Substitutions in an antibody Fv directed at a DUF551 domain-containing protein

The starting design was an antibody Fv modelled against a DUF551 domain-containing protein from Pseudomonadota, with its heavy chain lying mainly over hydrophobic strands and its light chain reaching the adjoining loops. No design was made or assayed, and all structures and binding effects were computed.

Target sequence: MPSNSQLASEWRQEQGFNGRGGVVIVFQGEVQGWVNELRDPEHWLSGCVAIDEAGQQWQTIAGSENAGAFMWLPLGDPDKSEKKS

Starting design: VH: QVQLVQSGAEVKKPGSSVKVSCKASGYTFTDGFIHWVRQAPGQGLEWMGIIFPKYNYAYYNQRFKGRVTITADESTSTAYMELSSLRSEDTAVYYCARMDRLTVIVDYWGQGTLVTVSS VL: DIVMTQTPLSLSVTPGQPASISCRSSQSLKGINGISRLHWYLQKPGQSPQLLIYKASNRFSGVPDRFSGSGSGTDFTLKISRVEAEDVGVYYCMQLKSHTATFGQGTKLEIK

The two are predicted to dock like this:
């Protein structure tokens, strides 16, 4: 199975979105679309992954199907305190 | 019967650090998040940050970002808040509070931990 | 940051009379799903805060029905239909629209 970064990169290439900024949204191995900036987590189910052109990723977490997700959690966020890494 | 039990009161000197613990019980620790909130004497509530124990990821109020570290130990169901470079204005009661993953409601609070910073 | 403003900052009430506390946010707390993530807490003297109302208008388990919340977007109100002695303390609104929280300044409720 290709990684979410591979899926996003391939989608941008196929759809002509290289250099357009924004994020590609992936859910359960399938590209859901592209948005110009990260917003409105409640529009998405938890477990969606957003990927920008620099490879930064976010994941929707928490919330419910009826209310949508609570937030976009940065994956690999430098604000996270990891004393050994 | 969610319960959050915090470590005992502390007296600290300016420039030192304090680490407050918050042991959670009565729910699956990774099914919730832990917020940290402080309250200076006679003052209101001030949000400090949140940890997502499932991901061991923390996000901080910008006012504390250089001085606060929030961690969690899943094996003991315990969250920690460490505040460094203490000043007298950091004298406060420090609370942990649980937020349920599905409802996204901050519903249960610890008993609070008084940290007194004095020379 | 989303600024939360409470009025009044203190309130003195005769037992059995109603009380009303206002909370205003600097930005809409309403998500695209119509839900306003605005919550009300009571901190009784010497105690930790306790949840009263969540998502603007829903009473938390065990909260008496004399407490009610209303409002949407930027303007919210907590009402106590008949104040009792056990209601004394400081009332806070809190927003959690996103991954950060902010509290109002608090409203101290006292019995006259």
């Amino acid at each position: 199975m290709p990684s979410n970064s591979q899926l996003a990169s391939e989608w941008r290439q196929e759809q002509g979105f290289n250099g357009r900024g924004g994020v590609v949204i992936v859910f359960q191995g399938e590209v859901q679309g592209w948005v110009n900036e990260l917003r409105d987590p409640e529009h998405w189910l938890s477990g969606c992954v957003a990927i920008d052109e620099a490879g930064q990723q976010w994941q929707t977490i928490a919330g419910s199907e009826n209310a949508g997700a609570f937030m976009w959690l940065p994956l690999g966020d430098p604000d996270k305190s990891e004393k050994k890494s | 019967q969610v319960q959050l039990v915090q470590s005992g009161a502390e007296v600290k000197k300016p420039g030192s650090s304090v680490k407050v613990s918050c042991k959670a019980s009565g729910y699956t620790f990774t099914d919730g998040f832990i917020h940290w909130v402080r309250q200076a004497p006679g003052q209101g509530l001030e949000w400090m940050g949140i940890i997502f124990p499932k991901y061991n990821y923390a996000y901080y109020n910008q006012r504390f970002k250089g001085r606060v570290t929030i961690t969690a130990d899943e094996s003991t169901s315990t969250a920690y808040m460490e505040l460094s470079s203490l000043r007298s204005e950091d004298t406060a009661v420090y609370y942990c509070a649980r937020m349920d993953r599905l409802t996204v409601i901050v519903d249960y609070w610890g008993q609070g931990t008084l940290v007194t910073v004095s020379s | 940051d989303i600024v939360m403003t409470q009025t009044p900052l203190s309130l003195s009430v005769t037992p059995g009379q109603p009380a009303s506390i206002s909370c205003r946010s600097s930005q809409s707390l309403k998500g695209i799903n119509g839900i306003s993530r605005l919550h009300w807490y009571l901190q009784k003297p010497g105690q930790s805060p306790q949840l009263l109302i969540y998502k603007a208008s829903n009473r938390f388990s065990g909260v008496p029905d004399r407490f009610s919340g209303s409002g949407s977007g930027t303007d919210f109100t907590l009402k106590i239909s008949r104040v009792e002695a056990e209601d004394v303390g400081v009332y806070y609104c809190m927003q959690l629209k996103s991954h950060t929280a902010t509290f109002g300044q608090g409203t101290k409720l006292e019995i006259k």

Binder residues carry H: or L: for the heavy or light chain, and target residues have no prefix. Numbering is sequential along each chain.

H:F33, H:F52, H:Y55 and H:Y57 formed an aromatic cover over I61, A62, M71, L73 and P74. H:M99, H:V104 and L:L96 gathered around F70, while H:R101 lay against A62 and hydrogen-bonded to G63, backbone to backbone. L:I32, L:N33 and L:I35 met the loops around E42 and A67, and L:H99 touched M71. Each variant was built from and compared with the best design so far, called the reference.

The first variant combined F to R at position H:52, N to S at H:56 and R to T at L:37, and was predicted to weaken binding. It could not be placed reliably on the target. Putting a charge where a ring had covered I61, M71 and L73 was a plausible cost, but the substitutions were not separated.

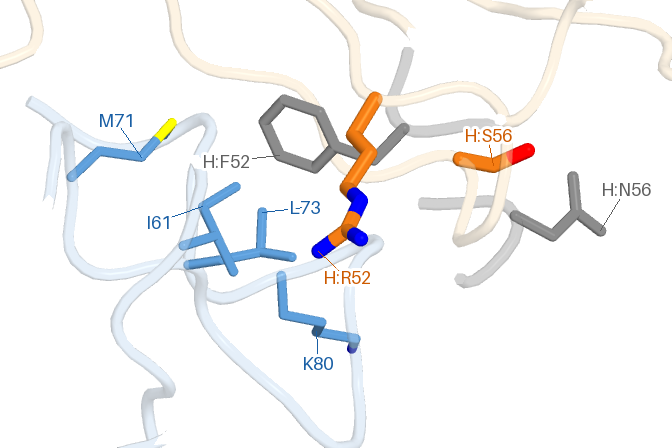
F to R at H:52 and N to S at H:56, with old side chains gray, new ones orange, and target residues I61, M71, L73 and K80 blue. Throughout, dashed lines are the polar contacts of just the one model drawn; some don't hold up in repeat predictions, and the text doesn't count them.

With V to A at position H:104, the Fv was expected to bind less strongly. Valine had rested against F70, and the alanine variant had no dependable binding geometry. A lone methyl group was probably too small to fill the space beside the ring.

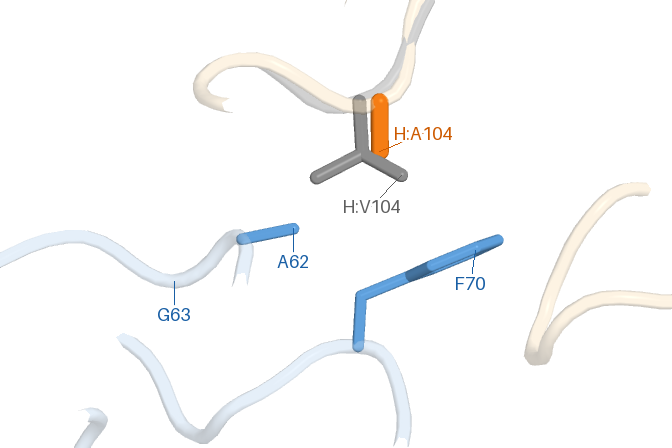
V to A at H:104, near A62, G63 and F70.

For N to H at position L:33, the computed effect was about neutral. Asparagine had touched E42 and hydrogen-bonded to the A67 backbone, whereas histidine touched N66 and bonded to the E65 backbone, apparently an even trade. The starting design remained the reference.

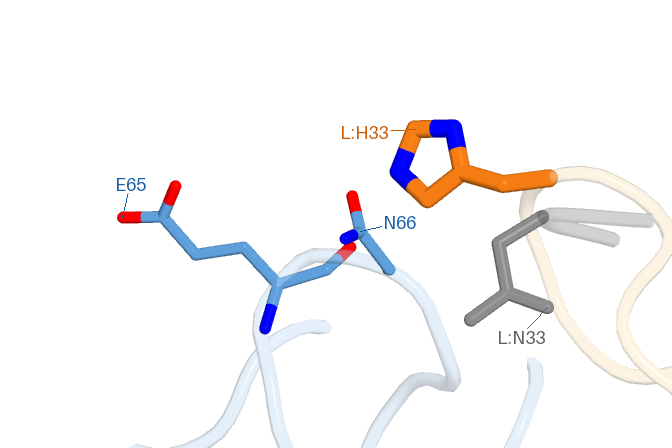
N to H at L:33, near E65 and N66, with the old binder overlaid on the new pose.

Bearing Y to K at position H:55, Y to R at H:57 and R to A at H:101, the Fv bound with much the same predicted strength. In a shifted pose, both new basic residues still met L73, and H:R57 reached P78 and hydrogen-bonded to the P74 backbone. Alanine lost the A62 contact but kept the G63 bond, which required only backbone atoms. The set was not retained.

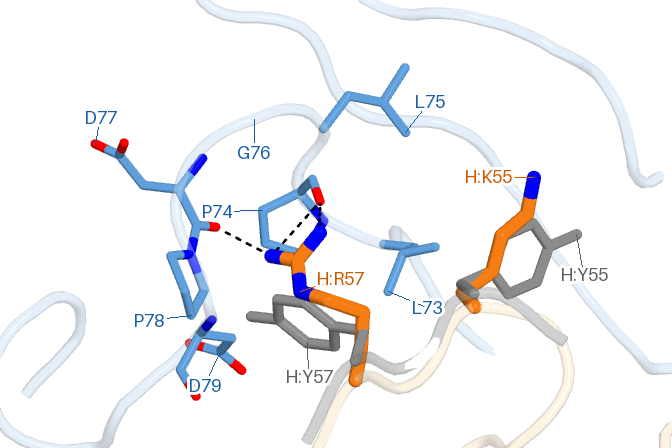
Y to R at H:57 and Y to K at H:55, beside the stretch from L73 to D79.

Per the model, V to L at position H:104 probably did not alter affinity. Leucine kept the F70 contact and added G63 as the pose shifted. Together with the alanine result, this suggested that valine already supplied enough hydrophobic bulk.

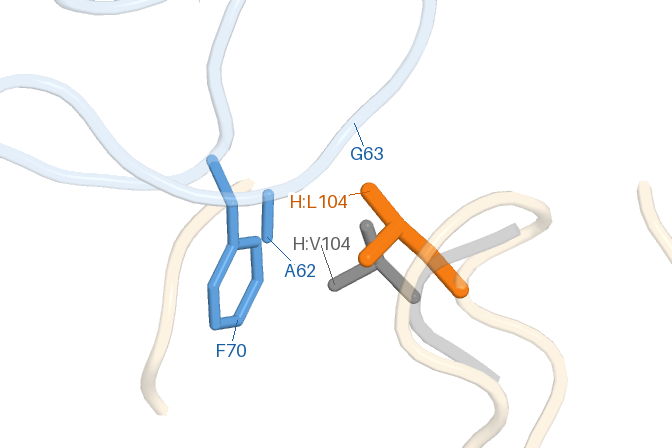
V to L at H:104, near A62, G63 and F70.

Incorporating L to D at position H:102 left predicted affinity about the same. Leucine had only grazed G63 and S64, while aspartate formed a backbone hydrogen bond with S64. Elsewhere, H:Y59 engaged M71 and W72 as L:H99 left M71, so gains and losses may have cancelled.

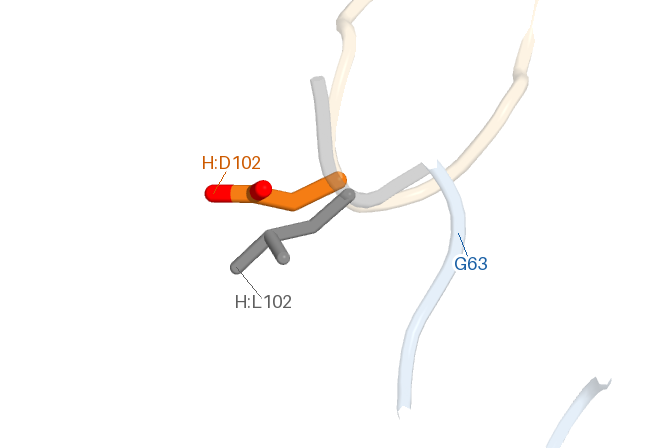
L to D at H:102, near G63.

Changing N to I at position L:33 had no clear effect on modelled binding. Isoleucine lay against N66, giving up the E42 contact and the hydrogen bond to A67. A polar side chain therefore seemed dispensable here. The reference was still the starting design.

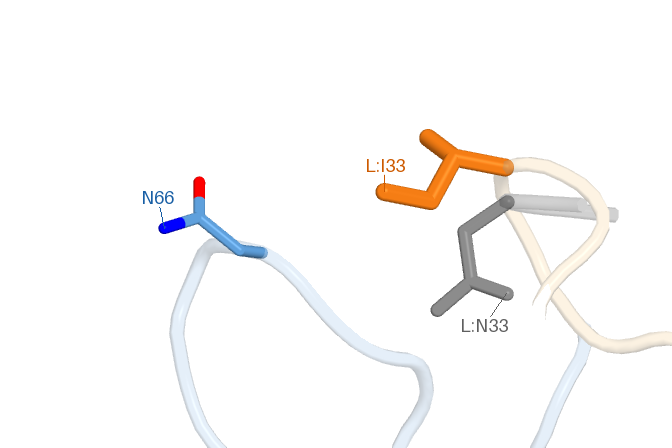
N to I at L:33, near N66, with the old binder overlaid on the new pose.

With R to I at position H:101, the Fv was expected to bind more strongly, and this variant became the reference. The A62 contact and G63 backbone bond persisted, while L:H99 gained contacts with P41 and W72, including a hydrogen bond to the W72 backbone. A compact hydrophobic group may have suited the A62 methyl better than a long, charged one.

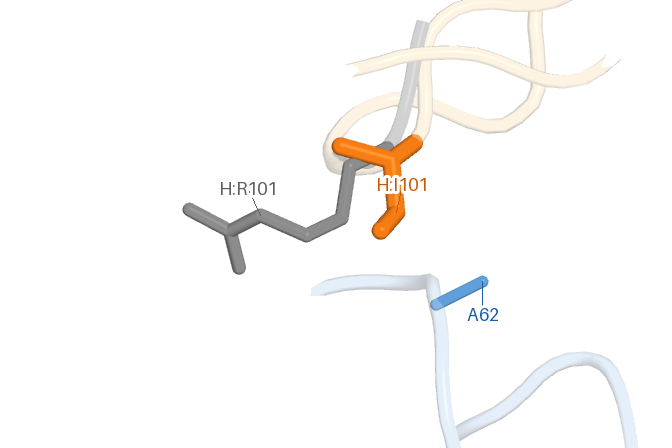
R to I at H:101, beside A62.

For F to Y at position H:52, G to D at L:31 and L to N at L:96, the computed effect was favorable, and all three were carried forward. In the reference, H:F52 had touched only I61, whereas tyrosine also reached L73. L:D31 met E42 and G68 and hydrogen-bonded to the G68 backbone, where glycine had offered little. These gains apparently outweighed a fading F70 contact at L:96 and lost loop contacts at L:I32 and L:I35, although no single substitution could be credited.

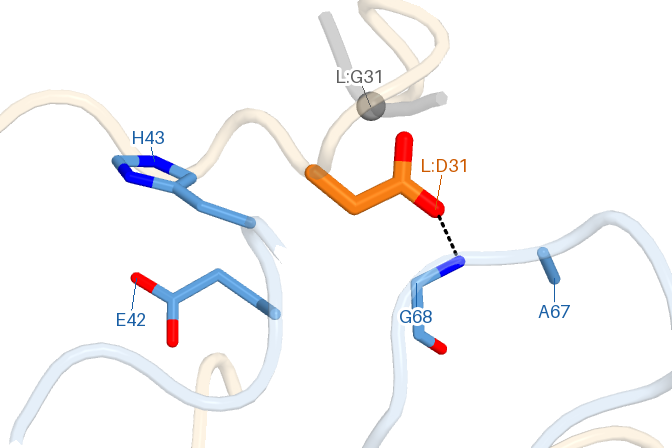
G to D at L:31, among E42, H43, A67 and G68.

Bearing Y to F at position H:57, L to N at H:102 and I to L at L:32, the Fv was predicted to bind less strongly. Phenylalanine preserved the contacts with M71, L73 and P74, but H:N102 lacked the S64 backbone bond that leucine made in this reference. L:L32 spread to L45, A67 and G68, while L:D31 lost its hold on G68. Either loss could have contributed.

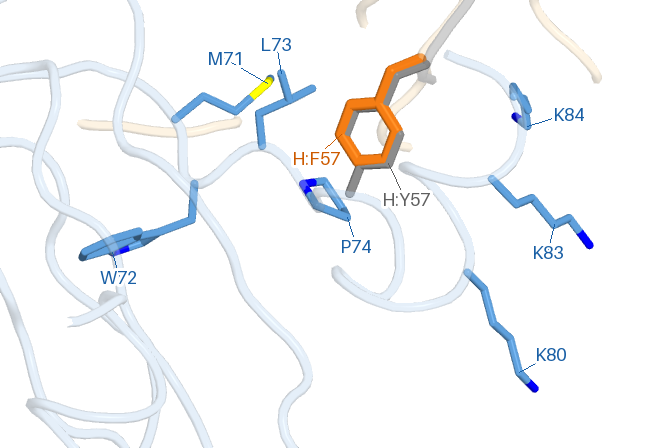
Y to F at H:57, near M71, W72, L73 and P74.

Per the model, R to L at position L:37 probably lowered affinity. In the reference, arginine hydrogen-bonded to the backbone of G68 and A69. Leucine made no lasting contact, and the bond from L:S98 to E42 also disappeared. The loop's carbonyl groups appeared to call for a long hydrogen-bond donor.

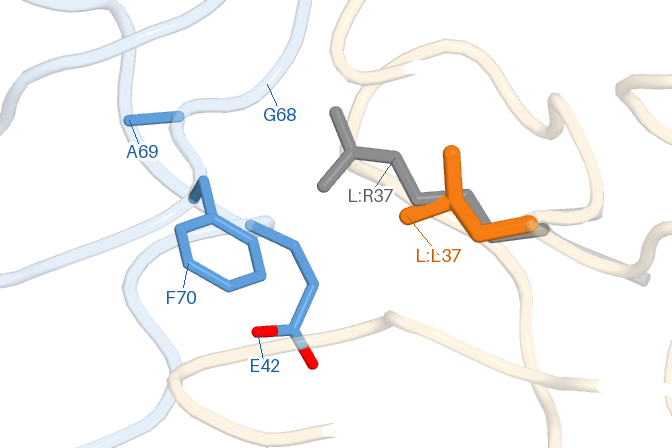
R to L at L:37, near E42, G68, A69 and F70.

Incorporating Y to F at position H:55, I to S at L:32 and R to T at L:37 sharply reduced predicted affinity. Phenylalanine still touched L73, and serine kept the E42 and H43 contacts while adding a hydrogen bond. Threonine, however, lost the bonds to G68 and A69, the pose shifted, and L:D31 and L:S98 lost their bonds to G68 and E42, respectively. This fitted an anchoring role for arginine, though the other substitutions may have added to the drop.

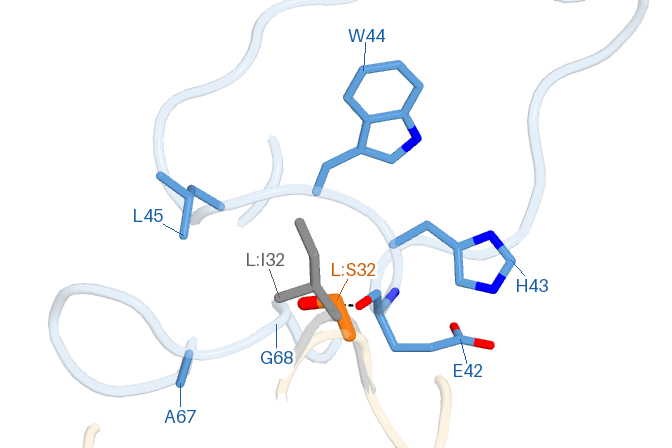
I to S at L:32, near E42, H43, A67 and G68.

Changing Y to V at position H:55 improved predicted binding, and the variant became the reference. Both residues touched L73, so the contacts did not explain the gain.

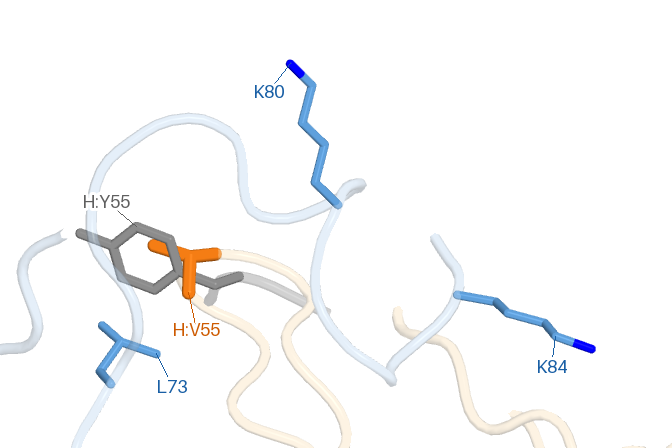
Y to V at H:55, near L73, K80 and K84.

With Y to F at position H:59, R to K at L:37 and S to G at L:98, the Fv was expected to bind less strongly. Phenylalanine picked up K84 and S85, but glycine lost serine's bond to E42 and most of its P41 contact. Lysine merely brushed G68, suggesting that positive charge alone could not reproduce arginine's hydrogen bonds. The cost could not be divided among the three.

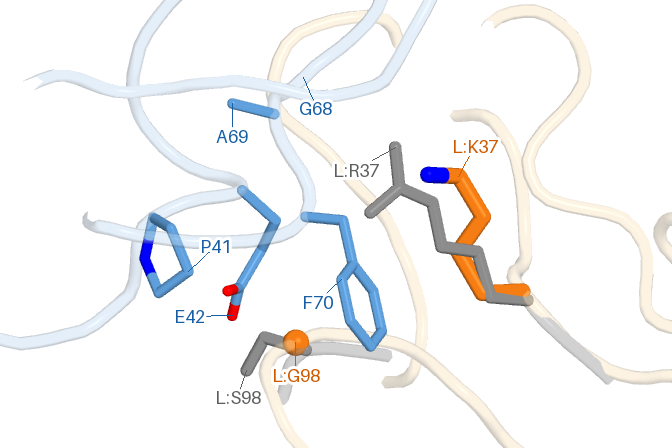
S to G at L:98 and R to K at L:37, near P41, E42, G68, A69 and F70.

For N to S at position H:56, the computed effect was about neutral, and asparagine was kept. It had no persistent target contact, and serine only skimmed K83 and K84, as expected of a peripheral position.

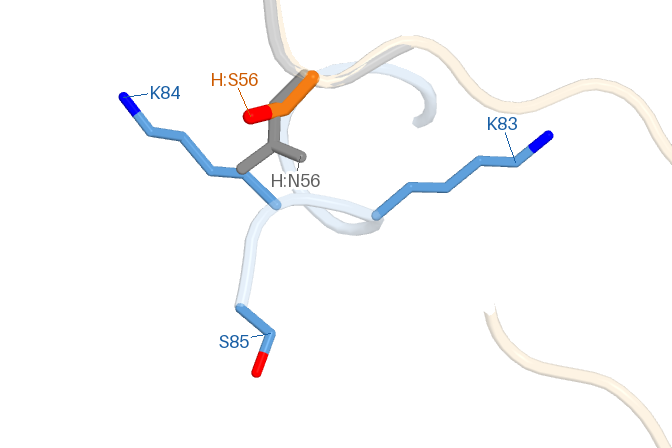
N to S at H:56, near K83, K84 and S85.

Bearing V to K at position H:55, I to L at H:101 and H to M at L:99, the Fv was predicted to bind far less strongly. Both heavy-chain positions kept their contacts. Methionine retained M71 and the backbone bond with F70, but lost histidine's contacts with P41 and W72, including the hydrogen bond. Removal of the polar ring was thus the most visible candidate, although it was not examined alone.

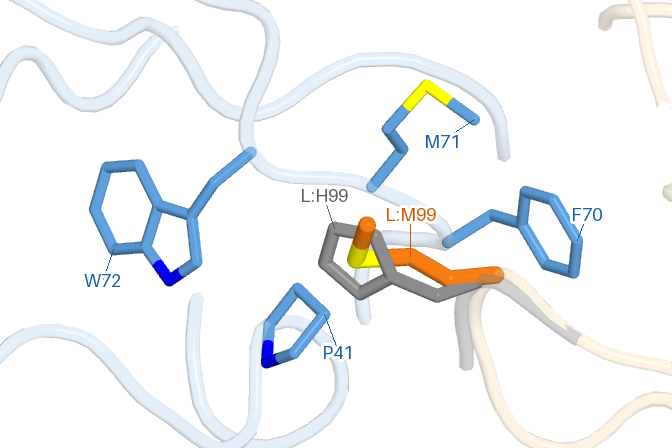
H to M at L:99, among P41, F70, M71 and W72.

The best design overall was the variant that introduced H:V55, which also carried H:Y52, H:I101, L:D31 and L:N96. Its predicted binding was far better than that of the starting design, and its interface was modelled with confidence.

Final design: VH: QVQLVQSGAEVKKPGSSVKVSCKASGYTFTDGFIHWVRQAPGQGLEWMGIIYPKVNYAYYNQRFKGRVTITADESTSTAYMELSSLRSEDTAVYYCARMDILTVIVDYWGQGTLVTVSS VL: DIVMTQTPLSLSVTPGQPASISCRSSQSLKDINGISRLHWYLQKPGQSPQLLIYKASNRFSGVPDRFSGSGSGTDFTLKISRVEAEDVGVYYCMQNKSHTATFGQGTKLEIK

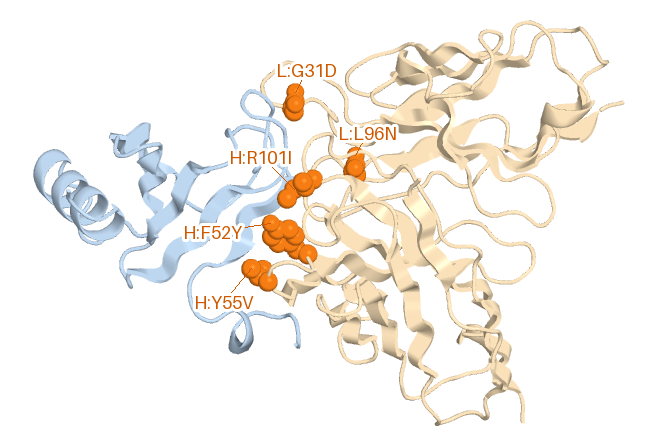
The whole final complex, with the target pale blue, the binder pale orange and side chains that differ from the start as orange spheres.

Overall, the predictions favored hydrophobic cover for the target's strands and hydrogen bonds to its exposed backbone. Aromatic residues at H:33, H:52 and H:57 covered I61, M71, L73 and P74. Compact branched side chains were preferred at H:55 beside L73 and at H:101 beside A62, and F70 was served by valine or leucine at H:104. On the polar side, the favored design used arginine at L:37 for G68 and A69, aspartate at L:31 for G68 and histidine at L:99 for P41 and W72, while L:S98 and a salt bridge from L:K97 held E42. Of these polar residues, only the arginine was probed alone.

Positions L:33 and H:56 tolerated the single substitutions tried. The predictions argued against shrinking H:104 to alanine or replacing L:R37 and, less directly, against placing arginine at H:52 or giving up the hydrogen bonds of L:D31, L:S98 and L:H99.